# Mutational analysis of a nanobody designed against an anti-sigma factor antagonist

The target was an anti-sigma factor antagonist from Pseudonocardiaceae, possibly a single domain of the full protein. The binding site combined an acidic loop, a tyrosine-bearing loop and two helical stretches with exposed hydrophobic side chains.

Target sequence: MTTATIDAENDGGHVLLRISGEIDLANASVVQDQIFTAIDNDAVRVSIDLTDVTYLDSSGLRVLFTLAGRLKVLQMELDLVVAPVSPVRRVLEMSGFEPLAAVREG

Starting nanobody (VHH): QVQLVESGGGLVQAGGSLRLSCAASGSISSLSDMGWYRQAPGKQRELVAAIAFTGFTKYADSVKGRFTLSRDNAKNTVYLQMNSLKPEDTAVYYCNVHNIDDYWGQGTQVTVSS

Here is the predicted structure of the unmutated complex.
């Protein structure tokens, strides 16, 4: 069974979401719902920490694009934290994600 | 658009090994995930092993350490090496290619006798 854990912190309009585990077709919609539930309407910046993600596929990438699109409409900034030498970072760069969010190493 | 050809199934005694192959042809996106699912009679189809376009791999807990998934990108082919087979591994094994759409093979039967 595909599982992911999301740990949320809110600090004066900055939401930090730490995600661990796996994101694939089986749980992508649940993970997306959990992410949006954790983001207060008055947030100004959202950081998604993916350093403990052990599996991320095309379904997981679509969650990230959906998140970026929605946060842009809400005028919230988005940044992603990835592990050093992560295949996720290279794929985000190649898929055209770079202008949608800052990507930094954790 | 995408055709999947599975091979390698069969009957084997417990403790034995089989190697499944799935060759994909047609218009395959570079953002496609590939893997194997299985379905036993009266049960839901379950993931066995997957390799994401991102390079990540994962395995069902029940097969970790016994099954190994590999991919030959030049041939658009994934292989599932199944070692230390148990009767509970008996199922029809389906190859899957997933991106926006799902593509499924017709299935190959694996039967493990005690």
């Amino acid at each position: 069974m595909t599982t992911a854990t999301i740990d949320a912190e809110n600090d004066g309009g900055h939401v930090l979401l730490r995600i661990s585990g796996e994101i694939d077709l089986a749980n992508a919609s649940v993970v997306q719902d959990q992410i949006f539930t954790a983001i207060d309407n008055d947030a100004v910046r959202v950081s998604i920490d993916l350093t403990d993600v052990t599996y991320l596929d095309s379904s997981g990438l679509r969650v990230l694009f959906t998140l970026a699109g929605r946060l842009k409409v809400l005028q919230m900034e988005l940044d992603l934290v990835v592990a050093p030498v992560s295949p996720v970072r290279r794929v985000l760069e190649m898929s055209g994600f770079e202008p949608l969010a800052a990507v930094r190493e954790g | 658009q995408v055709q999947l050809v599975e091979s390698g199934g069969g009957l084997v005694q417990a403790g034995g090994s089989l190697r499944l192959s799935c060759a994909a042809s047609g218009s395959i996106s570079s953002l496609s995930d590939m893997g194997w699912y299985r379905q036993a009679p009266g049960k839901q189809r379950e993931l066995v092993a997957a390799i994401a376009f991102t390079g990540f791999t994962k395995y069902a807990d029940s097969v970790k350490g016994r099954f190994t998934l590999s991919r030959d990108n030049a041939k658009n082919t994934v292989y599932l090496q199944m070692n230390s087979l148990k009767p509970e591994d008996t199922a029809v094994y389906y190859c899957n290619v997933h991106n926006i759409d799902d593509y499924w093979g017709q299935g190959t039967q694996v039967t493990v006798s005690s």

Residues are numbered sequentially along each chain, not by an antibody scheme. All structures and effects were computed from predicted interfaces, and none was measured. Each trial modified the working design, the best found up to that point.

## 1. K58→R

Binder K58, in CDR2, formed salt bridges with target E22 and D24, hydrogen-bonded to T2 and packed against Y55. K58→R was expected to weaken binding and was dropped. The variant could not be placed reliably. Since the charge was preserved, arginine's bulkier tip may have fitted poorly in this version of the loop.

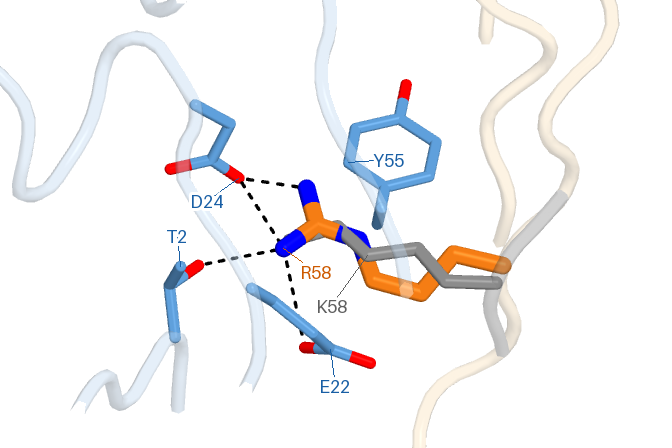
K58→R near target T2, E22, D24 and Y55, with the old side chain gray, the new one orange and target residues blue. Here and below, any dashes link polar atoms that lie close in one sampled model; only those that persist from model to model count as bonds in the text.

## 2. F53→H

Binder F53, in CDR2, lay against target D57, S58, L61 and V91. In predicted binding, F53→H was a large step backward. No dependable complex emerged, perhaps because a polar ring suited the hydrophobic L61 and V91 poorly.

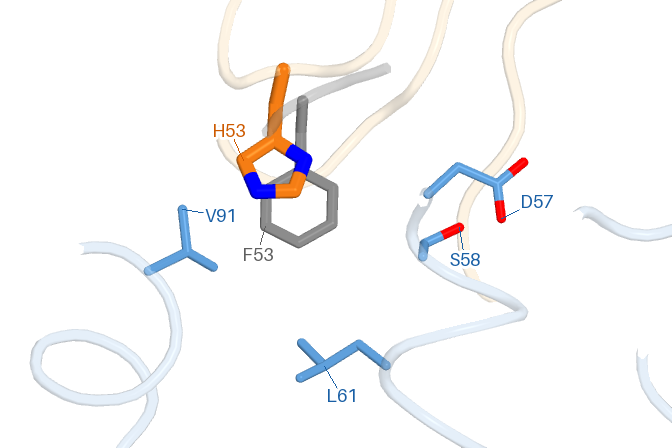
F53→H, overlaid on the earlier pose, with target D57, S58, L61 and V91.

## 3. T54→V

Binder T54, in CDR2, touched target V91. T54→V likely made the binder neither tighter nor looser, and was not retained. The similarly sized valine kept that contact, suggesting that the hydroxyl contributed little in this design.

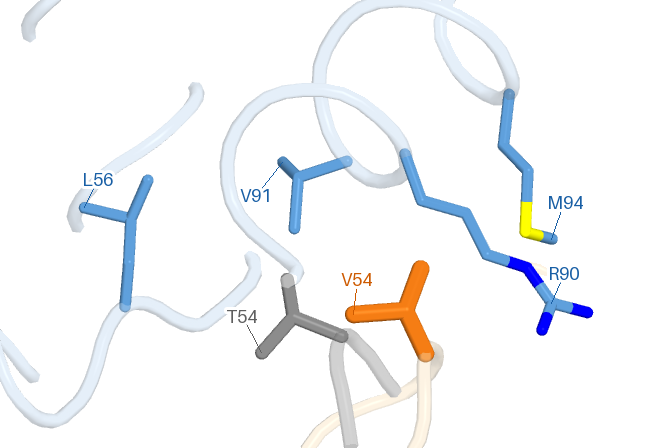
T54→V with target L56, R90, V91 and M94.

## 4. T57→I

Binder T57, in CDR2, only grazed target Y55. T57→I was expected to weaken binding greatly. The binding mode became uncertain, and so slight an original contact did not explain the loss.

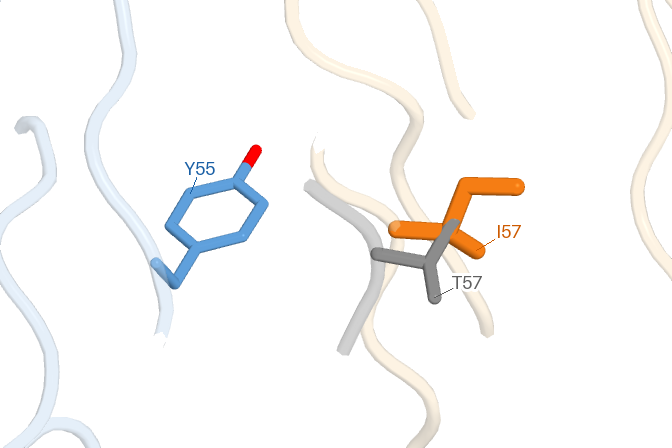
T57→I beside target Y55.

## 5. T54→H

This mutation placed a ring at binder T54, next to target V91. For modelled binding, T54→H was a major setback. No convincing pose was found, and the space may have been too narrow for histidine.

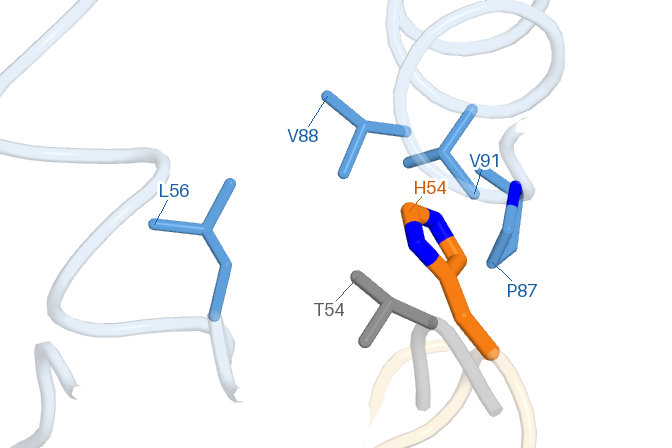
T54→H, overlaid on the earlier pose, with target L56, P87, V88 and V91.

## 6. F53→L

Leucine replaced the binder's aromatic ring against target D57, S58, L61 and V91. F53→L likely made a tighter binder and entered the working design. Leucine touched only S58 and L61. Binder T54 gained contact with target L61, while binder H98 lost its hydrogen bond to target S59. A smaller hydrophobic side chain may have let CDR2 settle closer.

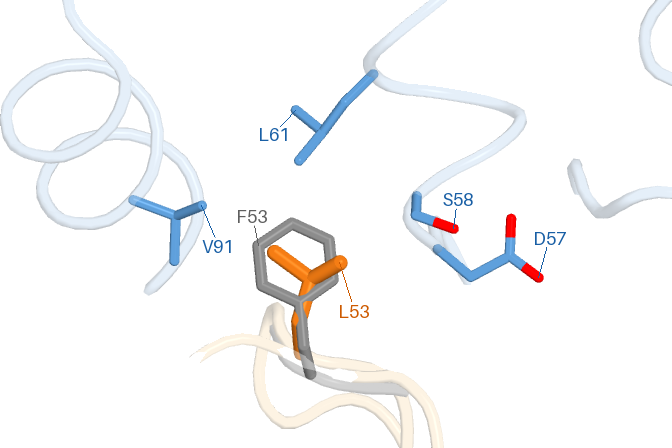
F53→L with target D57, S58, L61 and V91.

## 7. D33→I

Binder D33, in CDR1, hydrogen-bonded to the side chain and backbone of target S58 and lay against the like-charged D57. D33→I was expected to weaken binding sharply. The variant had no well-defined placement. The hydrogen bonds, which isoleucine's side chain cannot make, probably outweighed any charge repulsion.

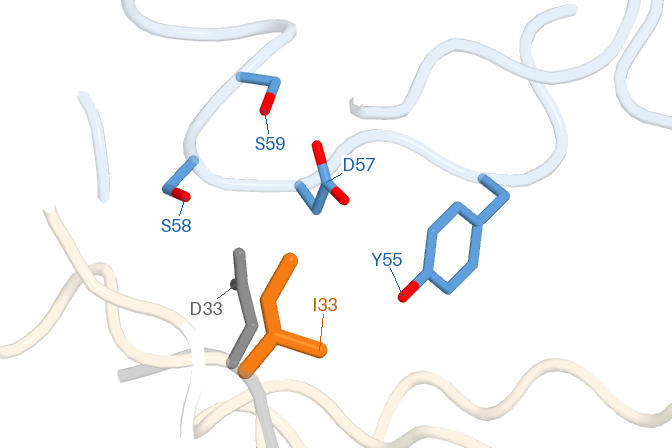
D33→I, overlaid on the earlier pose, with target Y55, D57, S58 and S59.

## 8. L31→I + D33→F + A50→D + N99→D

Binder D33 held target S58, L31 had no consistent contact, and A50 and N99 brushed target Y55 and S58, respectively. In predicted binding, the combination fell far behind the working design. Its pose was unresolved. Losing D33 again was a plausible cause, as was adding acids near an acidic surface, but neither was isolated.

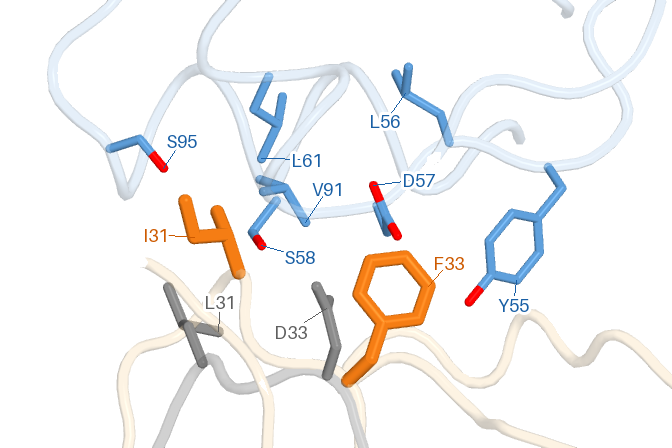
D33→F and L31→I, overlaid on the earlier pose, with target Y55, L56, D57, S58, L61, V91 and S95.

## 9. T54→V

With L53 in place, binder T54 hydrogen-bonded to the backbone of target L56 and packed against L56, L61 and V91. T54→V now likely made a much looser binder. No reliable complex was obtained. Unlike in trial 3, the threonine had a hydrogen bond to lose, which may explain the difference.

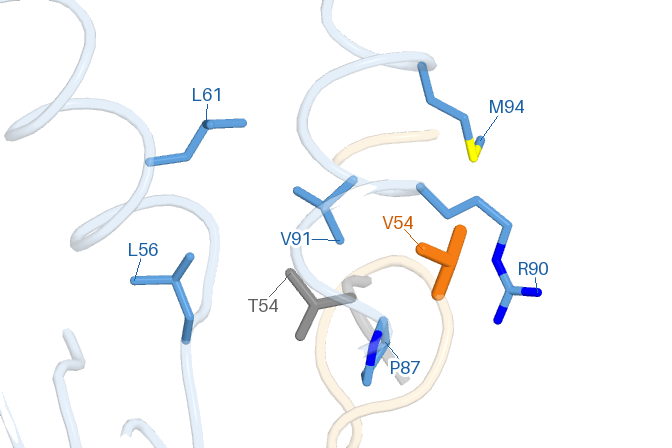
T54→V with target L56, L61, P87, R90, V91 and M94.

## 10. H98→R

Binder H98, in CDR3, made only glancing contact with target S58 and S59. H98→R was expected to improve binding and was carried forward. Arginine packed against target L25, and binder L53 gained contact with target V91. With no salt bridge evident, the benefit plausibly came from the longer side chain's reach.

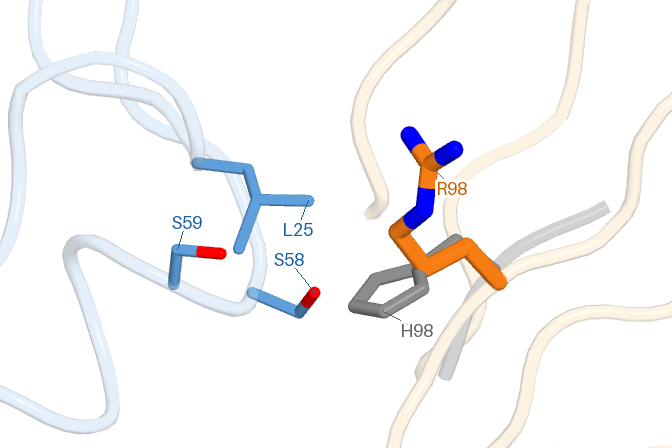
H98→R with target L25, S58 and S59.

## 11. L31→N + T54→V + T57→V + K58→V

Binder L31 and T57 skimmed target S95 and Y55, respectively. Binder T54 bonded to the target L56 backbone, and K58 engaged target T2, E22, D24 and Y55. For computed binding, the set was a large step backward. The nanobody could not be positioned with confidence. Removing both the salt bridges and the threonine hydroxyl may have contributed.

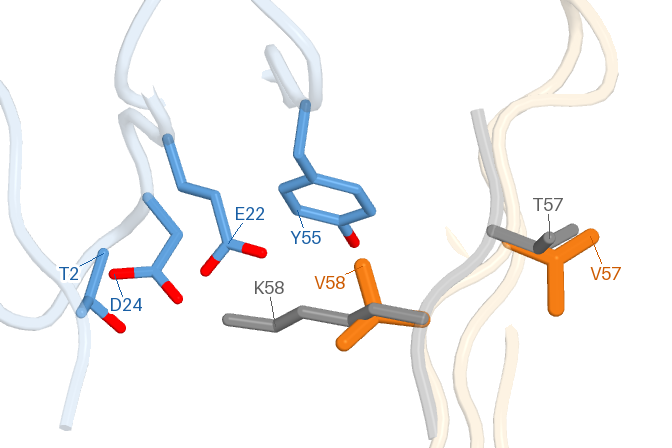
K58→V and T57→V, overlaid on the earlier pose, with target T2, E22, D24 and Y55.

## 12. T54→V

In the design carrying L53 and R98, binder T54 still bonded to the target L56 backbone and touched V91. T54→V likely made the binder far looser. Valine packed against target P87 and V91, but this apparently did not compensate for the missing hydrogen bond.

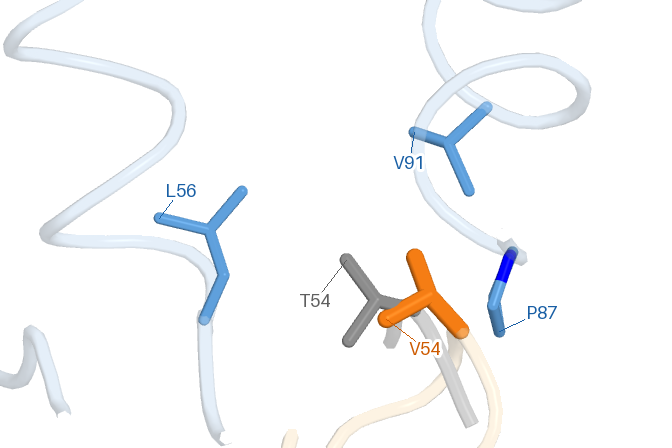
T54→V with target L56, P87 and V91.

## 13. T54→V + F56→P + K58→R + I100→F

Binder T54 and K58 had the contacts described above. Binder F56 covered target T54, Y55, L56, P87 and V88, while I100, in CDR3, just reached target R62. Together, the mutations were expected to improve binding, and all four joined the working design.

Binder V54 and L53 both formed backbone-to-backbone hydrogen bonds with target L56. Binder P56 largely left the interface, and V54 packed against target L56, P87 and V88. Binder R58 kept the salt bridges and Y55 contact but not the T2 bond. Binder F100 lay against target R62 and F65, and its backbone bonded to R62 as N99 lost such a bond. Binder L31 and L53 also gained contact with target V91 and D57, respectively.

Proline may have reshaped CDR2 so that backbone pairing replaced the threonine's bond, allowing two previously unfavorable mutations. No single change could be credited.

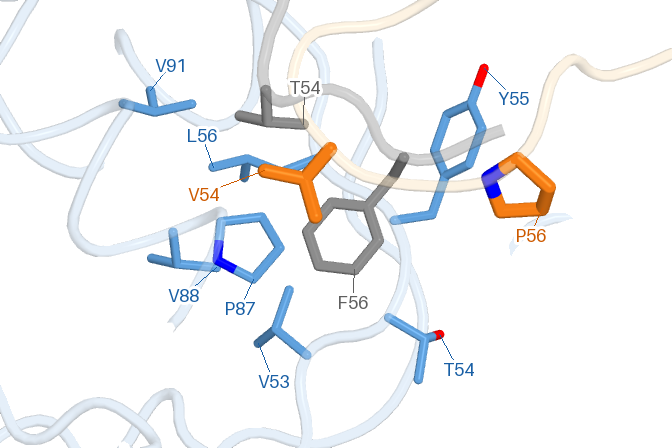
T54→V and F56→P with target V53, T54, Y55, L56, P87, V88 and V91.

## 14. L31→S + A52→L + R58→L + R98→V

Binder L31 touched target V91, M94 and S95, and A52 sat against target Y55 and D57. Binder R58 paired with target E22 and D24, while R98 contacted target L25 and the S58 backbone. In predicted binding, the combination was far inferior. No trustworthy pose remained. Lost salt bridges, reduced packing or crowding at binder position 52 could each have contributed.

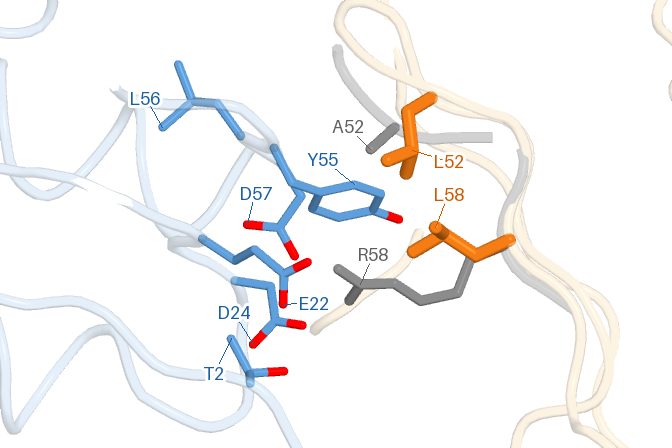
R58→L and A52→L, overlaid on the earlier pose, with target T2, E22, D24, Y55, L56 and D57.

## 15. L31→I + V54→T + R58→K + F100→I

These mutations altered binder L31, beside target V91, M94 and S95, and reversed three changes from trial 13 while keeping P56. They likely made a much looser binder. The complex was poorly defined. Proline may have depended on its accompanying mutations, although L31→I confounded that reading.

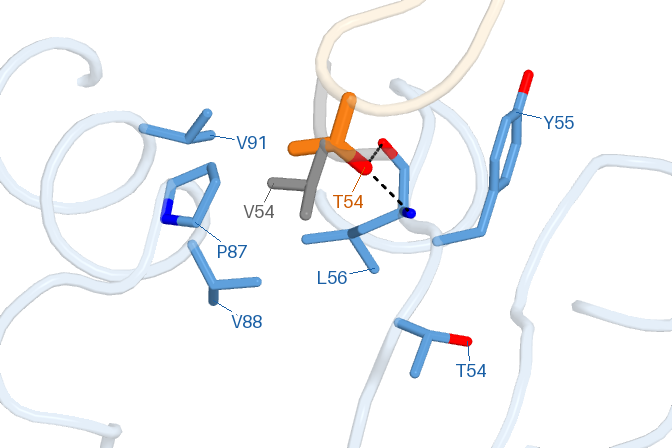
V54→T with target T54, Y55, L56, P87, V88 and V91.

## 16. S30→D

Binder S30, in CDR1, lightly touched target M94. S30→D was expected to leave binding about as it was and was not retained. Aspartate's contact was equally marginal, consistent with a position at the interface rim.

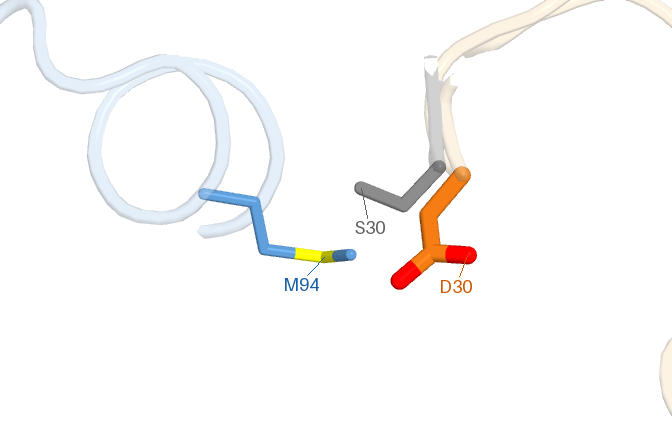
S30→D beside target M94.

## Final design and target preferences

The best design came from trial 13 and carried F53→L + T54→V + F56→P + K58→R + H98→R + I100→F. Its predicted binding was far better than the starting nanobody's, with moderate confidence in the modelled interface.

Final sequence: QVQLVESGGGLVQAGGSLRLSCAASGSISSLSDMGWYRQAPGKQRELVAAIALVGPTRYADSVKGRFTLSRDNAKNTVYLQMNSLKPEDTAVYYCNVRNFDDYWGQGTQVTVSS

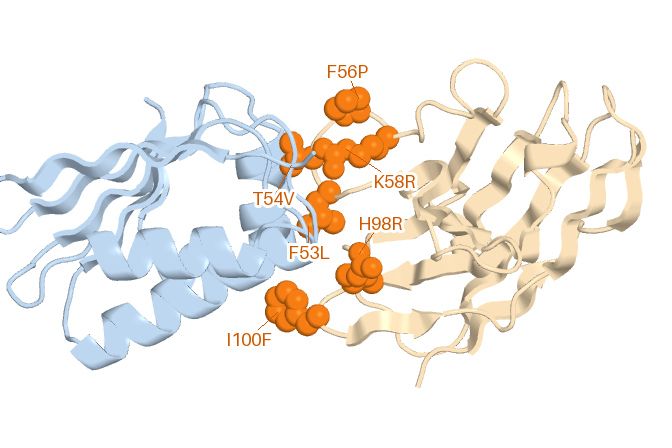
The final complex, with the target pale blue, the binder pale orange and side chains differing from the start as orange spheres.

The predictions favored three anchors: binder D33 hydrogen-bonding to target S58, a positive side chain at binder position 58 facing target E22 and D24, and CDR2 bonding to the target L56 backbone. Around them, binder L31, L53 and V54 covered the hydrophobic surface spanning target L61, P87, V88, V91 and M94, and the small A52 fitted against target Y55 and D57. In CDR3, the long R98 reached target L25, the N99 backbone bonded to target S58, and the aromatic F100 met target R62 and F65.

The predictions disfavored hydrophobic replacements for binder D33, histidine at positions 53 or 54, isoleucine at 57 and combinations that removed the charge at 58. Binder V54 and R58 were favored only together with P56 and F100, so these four are best treated as a set.